# Mutating a nanobody against quinol monooxygenase YgiN

The target is quinol monooxygenase YgiN from Actinomycetota.

Target sequence: MYAVLGVWEMDPARDEAQQSALEGIVAGVSQLPGLVKGYWSDYEDPGRSHTFIVFSDRDAAVAFADNVRGNAENQTRSGVRNISLDIVAVKATT

Starting nanobody, numbered sequentially along the chain: QVQLQESGGGLVQAGGSLRLSCAASGRTFSDLNMGWFRQAPGKEREFVTAIDAAGLFTNYADSVKGRFTISRDNAKNTAYLQMNSLKPEDTAVYYCAGISFRDGYNGKWKWYWGQGTQVTVSS

Modelled complex:
Amino acid sequence: MYAVLGVWEMDPARDEAQQSALEGIVAGVSQLPGLVKGYWSDYEDPGRSHTFIVFSDRDAAVAFADNVRGNAENQTRSGVRNISLDIVAVKATT
Amino acid sequence: QVQLQESGGGLVQAGGSLRLSCAASGRTFSDLNMGWFRQAPGKEREFVTAIDAAGLFTNYADSVKGRFTISRDNAKNTAYLQMNSLKPEDTAVYYCAGISFRDGYNGKWKWYWGQGTQVTVSS
């Protein structure tokens, strides 16, 4: 399994809009080929979040990461900025 | 309730470009996943592209990858479809869709549809 690990900056002034958008994001990711599990988390620092999205294989993780990287303008228009996006091998789970 | 209105359809020659717009009214656009579907005469409606509510990722049908680009502007309550390198087989009625998880029930999503806009690509 491979995961896409993301750190995001969000506009704190748009917190209500960002929370409403999250449900749509989760639903969209749930339909992706090869999805295993996703975790959407906030840092304690306002306006920062973390995503850990697990895929069944590396090609699925790479495809998702490349898609996300290609959408910077759409992200900016939605008040979201990607700080980092990494692909990692999942070595163990519980 | 959400109402969706498409615009920008028309007649264009093969190799040309068109940009479709889908304006939403009545409810918060920013919590909708947005998509475009199309239906050619005598065929079932088919998926073209979708973008999530925050614009984090997009999906494209294989037949349009590299030629079509979906975008959204949540401040303007509008989704866009840029269609480049158009082919006669792209001729169809194009429908904007909004998918709401908030308006759904029992784990099912609510779908909202526009009226459709005709795109005709002549050879």

Every structure here, and every gain or loss in binding, is computed rather than measured.

## Variant 1: Gly55Thr + Leu56Tyr

May I ask whether Gly55Thr + Leu56Tyr is bad news for binding?

Result: Yes, the prediction is bad news. In the starting design, our reference, CDR2 residue Leu56 packs against target Trp8, Ile25, Gln75 and Val80, and its backbone hydrogen-bonds to Gln75. Binder Gly55 only grazes target Asn71, Asn74, Gln75 and Ser78. The variant cannot be placed reliably on the target. Larger side chains may crowd this spot, but we cannot apportion the blame.

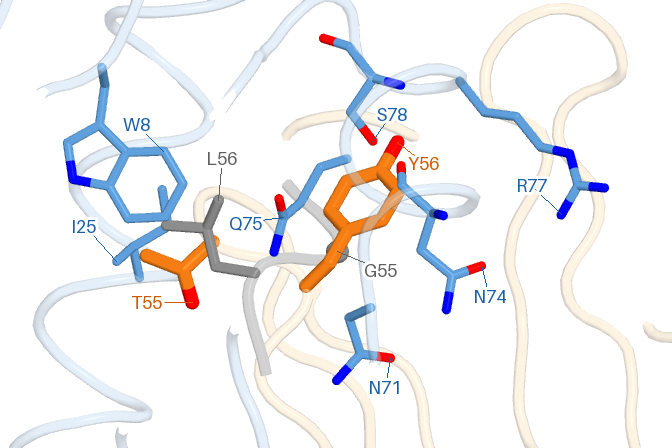
Gly55Thr + Leu56Tyr is overlaid on the reference pose, with old side chains gray, new ones orange and target residues, including Trp8, Ile25 and Gln75, blue. Here and below, any dashes link polar atoms that lie close in one sampled model; the description keeps to bonds found in a majority of the models.

## Variant 2: Leu56Val

Will the target be bound less tightly after Leu56Val?

Result: Yes, less tightly, by prediction. Valine is hydrophobic like leucine, but it is shorter and branches closer to the backbone, so it may fail to reach the patch around target Trp8 and Ile25. No dependable pose emerges to confirm this.

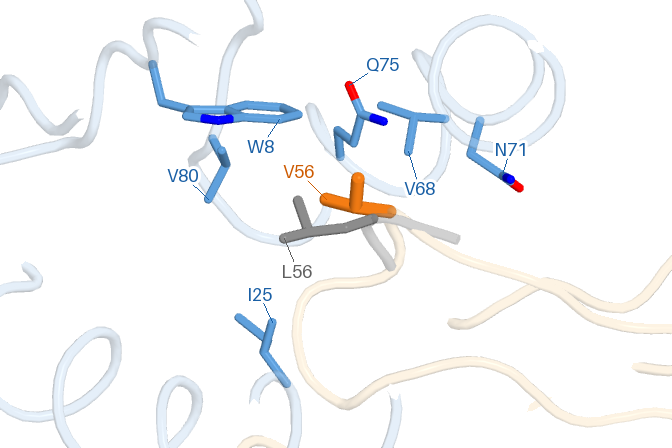
Leu56Val is overlaid on the reference pose near target Trp8, Ile25 and Val80.

## Variant 3: Gly55Leu

What happens to binding in the Gly55Leu variant?

Result: It is predicted to go down. Glycine lies close to target Asn74, Gln75 and Ser78, where a bulky leucine could be hard to accommodate. The variant's own contacts are uncertain.

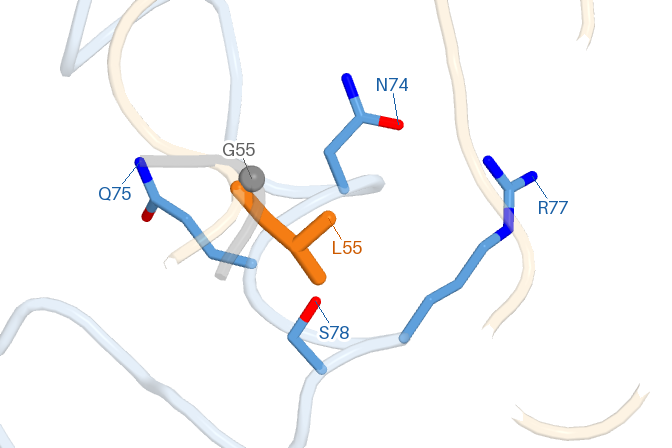
Gly55Leu is laid onto the reference pose beside target Asn74, Gln75, Arg77 and Ser78.

## Variant 4: Ala53Lys

Does Ala53Lys improve binding to the target?

Result: No, it makes predicted binding worse. Ala53 in CDR2 rests against target Ala21, on a helix, while the lysine variant finds no convincing placement. A long, charged side chain probably suits this small nonpolar contact poorly.

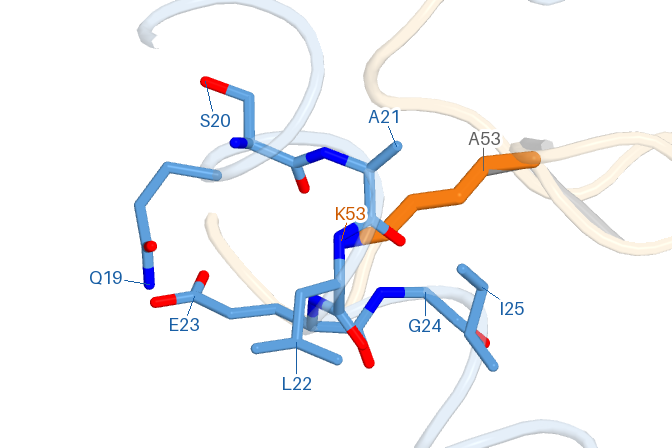
Ala53Lys is superimposed on the reference pose near target Ser20, Ala21 and Glu23.

## Variant 5: Asp52Ser

For binding to the target, is Asp52Ser an upgrade or a downgrade?

Result: A predicted downgrade. Asp52 in CDR2 leans on target Ile25, and with serine the bound arrangement is unresolved. The shorter side chain might lose that packing or support the loop less well, though the contacts cannot tell us which.

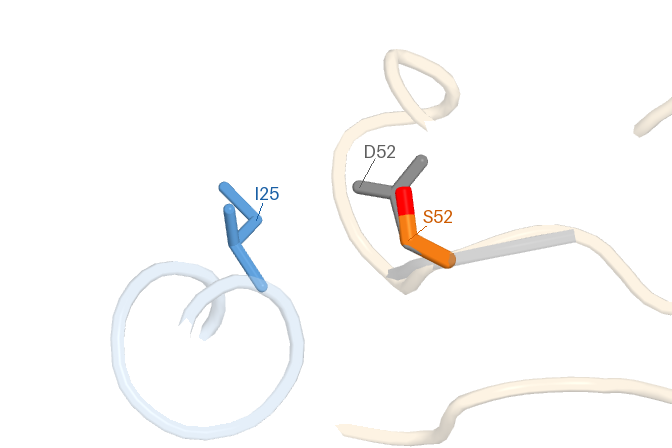
Asp52Ser is overlaid on the reference pose next to target Ile25.

## Variant 6: Asn59Gly

If you don't mind my asking, is Asn59Gly bad news for binding?

Result: Yes, it is expected to be. Asn59 in CDR2 merely brushes target Leu32 and Asn67, and the variant has no trustworthy pose, so contacts explain little. One possibility is that glycine makes this end of the loop too flexible.

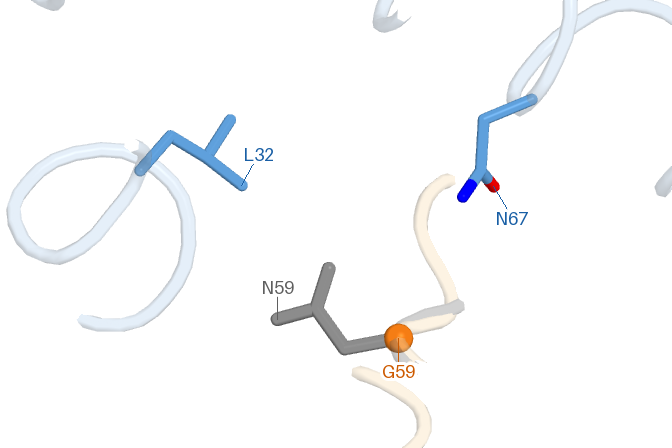
Asn59Gly is laid onto the reference pose near target Leu32 and Asn67.

## Variant 7: Ala53Glu

Will the target be held less tightly after Ala53Glu?

Result: Yes, the computed hold is weaker. Alanine's contact with target Ala21 gives way to an uncertain placement, as it does with lysine. Since opposite charges both lose, the likelier problem is size, or the cost of burying any charge.

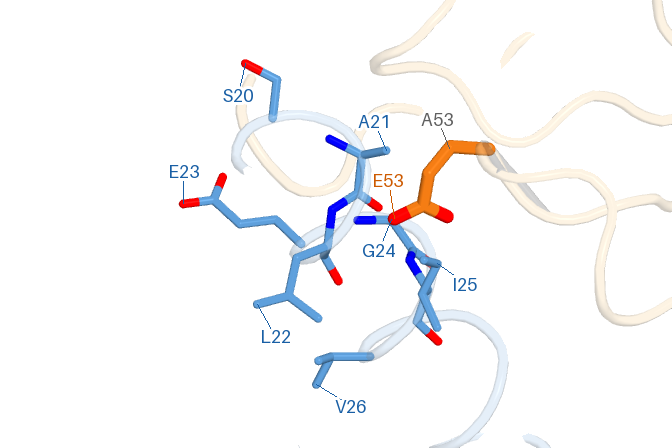
Ala53Glu is superimposed on the reference pose along target Ser20 through Val26.

## Variant 8: Asn33Trp

What becomes of binding with Asn33Trp?

Result: Predicted binding falls. Asn33 in CDR1 sits against target Gly24 and hydrogen-bonds to its backbone. Tryptophan's contacts cannot be assigned with confidence, but its large ring seems unlikely to reproduce that close polar fit.

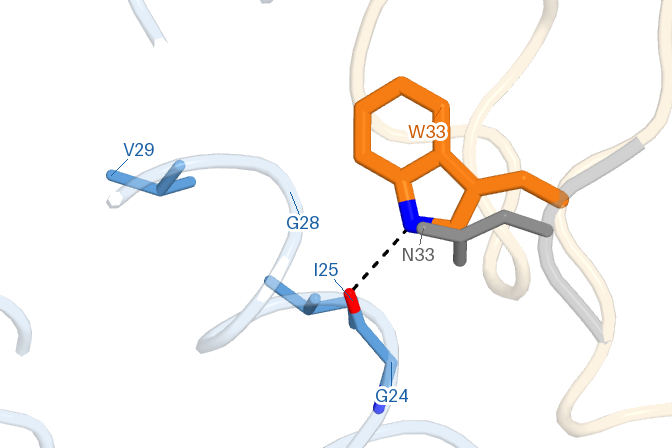
Asn33Trp is shown with target Gly24, Ile25, Gly28 and Val29.

## Variant 9: Gly55Ala

Does Gly55Ala strengthen binding?

Result: No, it weakens modelled binding. Alanine adds only a methyl group near target Asn74, Gln75 and Ser78, yet no reliable complex results. Perhaps space is very tight, or the loop needs a backbone bend that glycine adopts most easily.

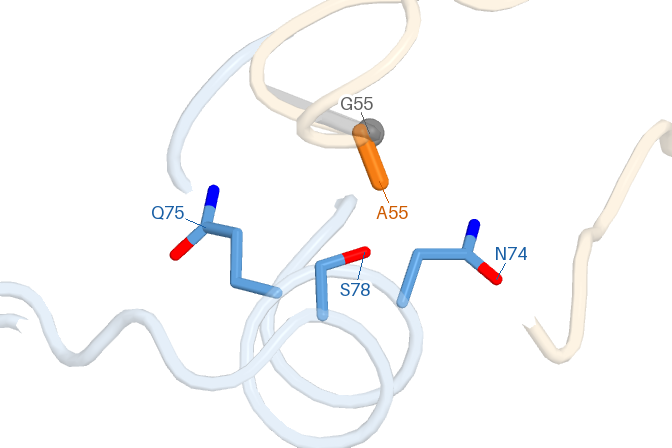
Gly55Ala appears beside target Asn74, Gln75 and Ser78.

## Variant 10: Ile51Met

Is the Ile51Met variant an upgrade or a downgrade?

Result: A downgrade in computed binding. Ile51, at the start of CDR2, contacts target Asn74, whereas methionine's position remains in doubt. Trading a stiff, branched side chain for a flexible one may loosen the base of the loop.

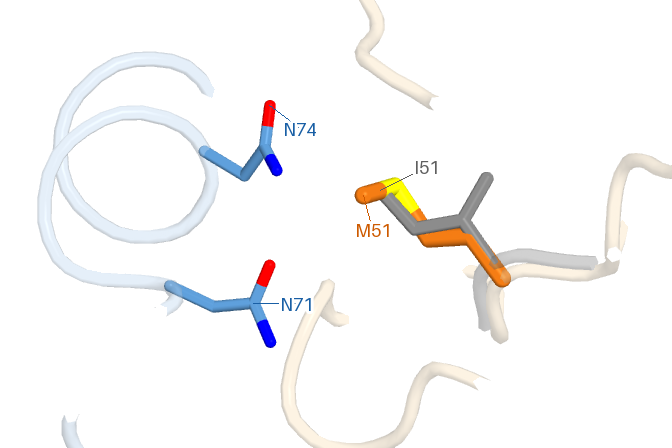
Ile51Met is overlaid on the reference pose near target Asn71 and Asn74.

## Variant 11: Asn33His

May I ask whether Asn33His is bad news for the nanobody's binding?

Result: Yes, according to the prediction. Histidine can form hydrogen bonds, but this variant settles into no clear pose. With tryptophan also losing, we can infer that asparagine's size and geometry suit the backbone at target Gly24 better than a ring does.

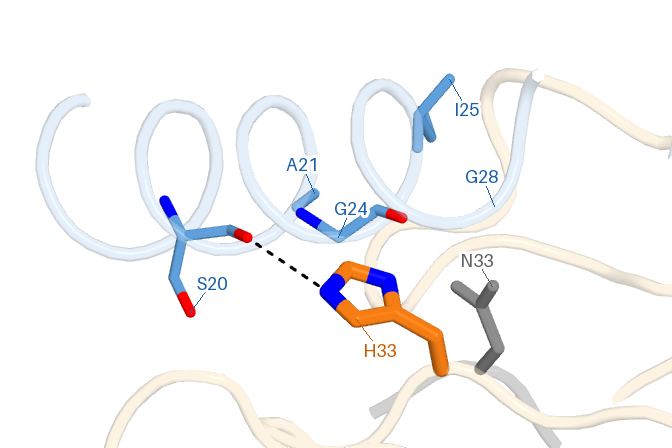
Asn33His is shown with target Ser20, Ala21, Gly24, Ile25 and Gly28.

## Variant 12: Asp31Glu + Gly55Arg

Will the target be bound less tightly after Asp31Glu + Gly55Arg?

Result: Yes, looser binding is predicted, and the starting design remains the reference. Asp31 in CDR1 lies against target Ser20, and neither replacement can be located reliably. Arginine is a plausible culprit, given the other results at binder position 55, but glutamate's effect is not isolated.

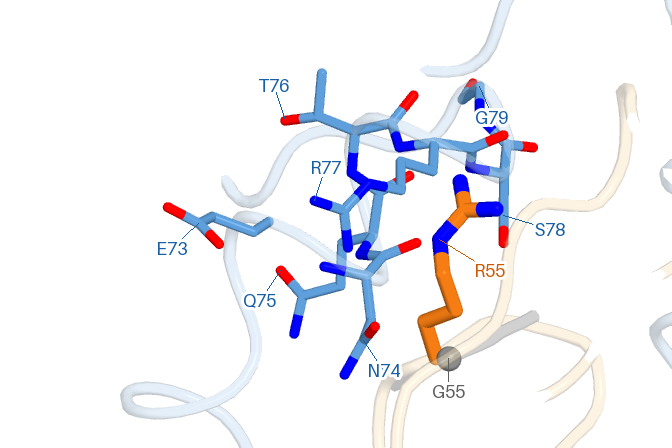
Gly55Arg is laid onto the reference pose along target Glu73 through Gly79.

## Variant 13: Asp31Gly

What happens to binding in the Asp31Gly variant?

Result: It is predicted to go up, and this variant becomes the reference. Where aspartate presses on target Ser20, glycine only skims Ser20 and Ala21. Elsewhere, the binder's framework Asn74 gains packing against target Ser78. Removing a charged side chain may spare the cost of stripping away its water, or let CDR1 settle more comfortably.

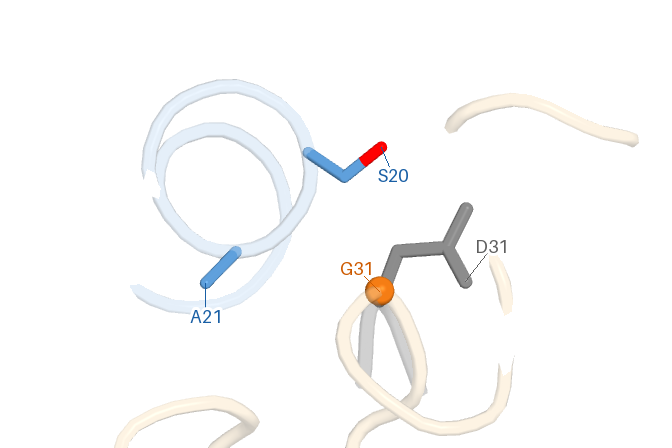
Asp31Gly appears next to target Ser20 and Ala21.

## Variant 14: Gly55Ala

Does Gly55Ala improve binding when made in this reference?

Result: No, it makes predicted binding far worse. Glycine's light contact with target Asn71, Asn74, Gln75 and Ser78 again gives way to an unresolved complex. The change in CDR1 apparently does nothing to relieve the constraint in CDR2.

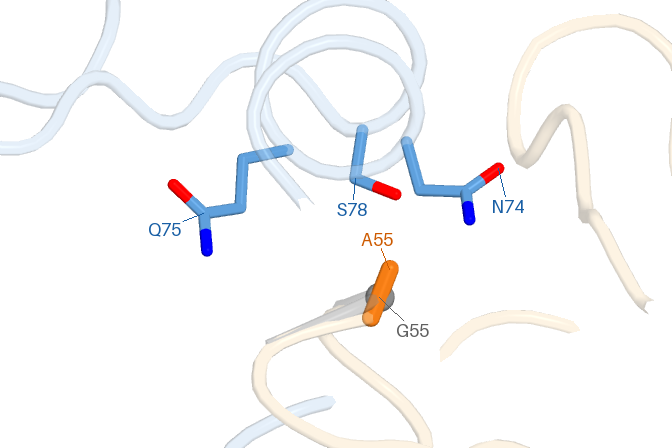
Gly55Ala is shown with target Asn74, Gln75 and Ser78.

## Variant 15: Ala54Leu

For binding to the target, is Ala54Leu an upgrade or a downgrade?

Result: A large predicted upgrade, so the reference now carries Asp31Gly + Ala54Leu. Alanine at this CDR2 position packs against target Ile25. Leucine instead reaches target Ala17, Gln18, Ala21, Ser78 and Val80, keeping the backbone hydrogen bond to Ser78. It plausibly fills a partly nonpolar hollow between the helices.

The surroundings adjust too. The backbone of binder Gly31 hydrogen-bonds to target Ser20, and binder Asp52 picks up the packing on target Ile25 seen in the starting design. Binder Asn33 leaves target Gly24 to bond with the backbone of Ser20, while binder Asn74 loses its packing on target Ser78.

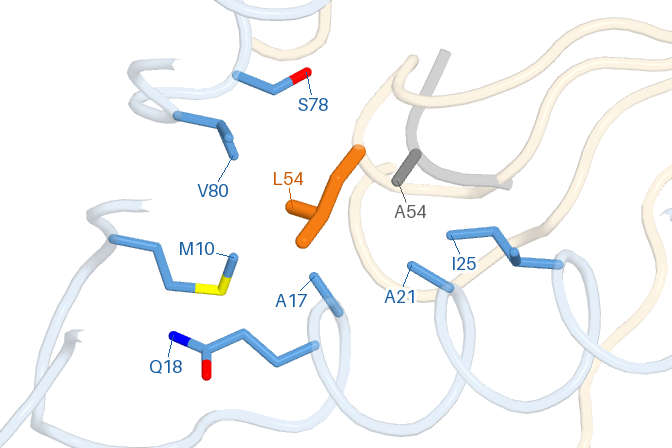
Ala54Leu is shown among target Met10, Ala17, Gln18, Ala21, Ile25, Ser78 and Val80.

## Variant 16: Gly55Ala

Might I ask whether Gly55Ala, now beside Leu54, is bad news for binding?

Result: Yes, the prediction is very bad news, and glycine stays. This time alanine has identifiable contacts: it packs against target Asn74 and Gln75, and its backbone hydrogen-bonds to Gln75. However, binder Gly31 and Asn33 lose their hydrogen bonds to target Ser20, and binder Leu54 trades target Gln18 for Ile25. The methyl group may shift how the binder sits, so that local gains come at a greater cost elsewhere.

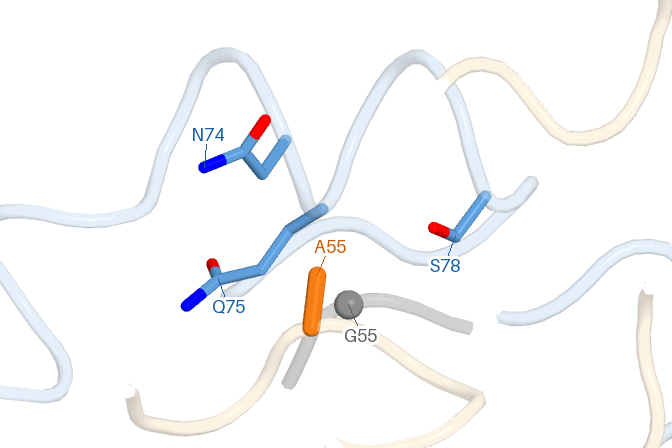
Gly55Ala is drawn alongside target Asn74, Gln75 and Ser78.

## Variant 17: Ala53Gly + Phe101Gly

Will the target be held less tightly after Ala53Gly + Phe101Gly?

Result: No, much more tightly by prediction, and both mutations are kept. In the reference, binder Ala53 rests on target Ala17, Ser20 and Ala21, while glycine only grazes Ala21 and Ser78. In CDR3, Phe101 packs against target Glu23, which glycine scarcely reaches.

Meanwhile, CDR1 residues Thr28 and Ser30 gain packing on target Ala17, with Ser30 also hydrogen-bonding to its backbone. Binder Asn33 loses its bond to the target's Ser20 backbone, and binder Arg102 loses its packing and salt bridge with target Glu16. Trimming side chains may let CDR1 approach the helix, but neither mutation can be credited alone.

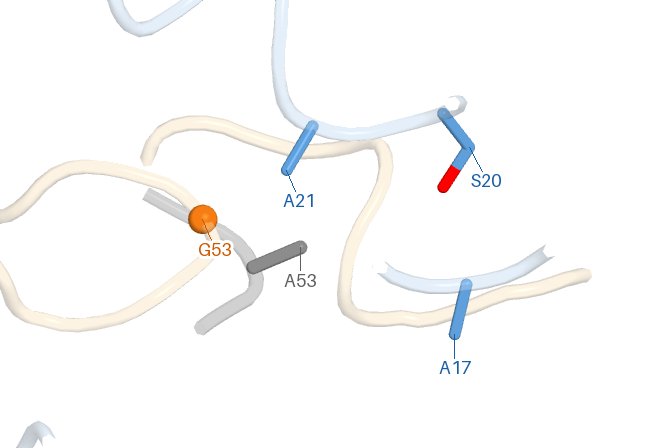
Ala53Gly is shown with target Ala17, Ser20 and Ala21.

## What does this target want from a binder?

The best design overall is Asp31Gly + Ala53Gly + Ala54Leu + Phe101Gly, with far better predicted binding than the start.

Final sequence: QVQLQESGGGLVQAGGSLRLSCAASGRTFSGLNMGWFRQAPGKEREFVTAIDGLGLFTNYADSVKGRFTISRDNAKNTAYLQMNSLKPEDTAVYYCAGISGRDGYNGKWKWYWGQGTQVTVSS

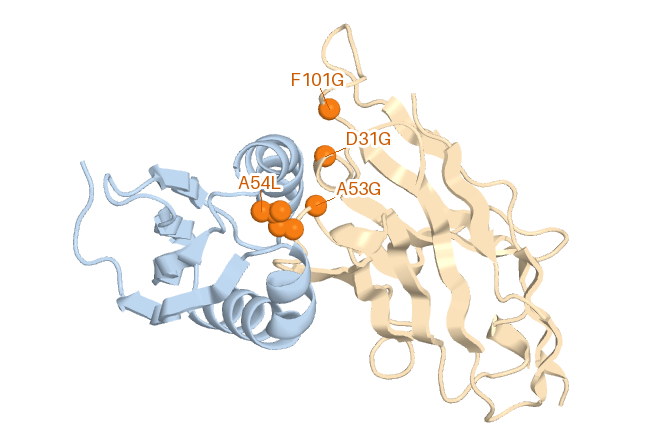
The whole final complex shows the target in pale blue and the binder in pale orange, with side chains that differ from the start as orange spheres.

The predictions favor a hydrophobic centre supplied by CDR2. Binder Leu54 lies against target Gln18, Ala21, Ile25, Ser78 and Val80, and binder Leu56 against target Trp8, Ile25 and Gln75. Both positions prefer leucine to the smaller residue compared. Binder Phe57, never varied, covers target Gly28, Val29 and Phe64.

Polar contacts surround this centre. In the final model, binder Asn33 again bonds to the backbone of target Gly24, and binder Ser30 and Gly31 bond to target Ser20. Binder Thr58 bonds to target Asn67 and Asn71, although its importance, like that of Ser30, is untested.

Where the binder runs close to the helices, the predictions favor glycine: at position 31, most consistently at 55, and at 53 and 101 as a pair. They also favor keeping Ile51, Asp52 and Asn59 over the replacements tried. They argue against rings at binder position 33, long charged residues at 53, a shorter side chain at 56, and even a methyl group at 55.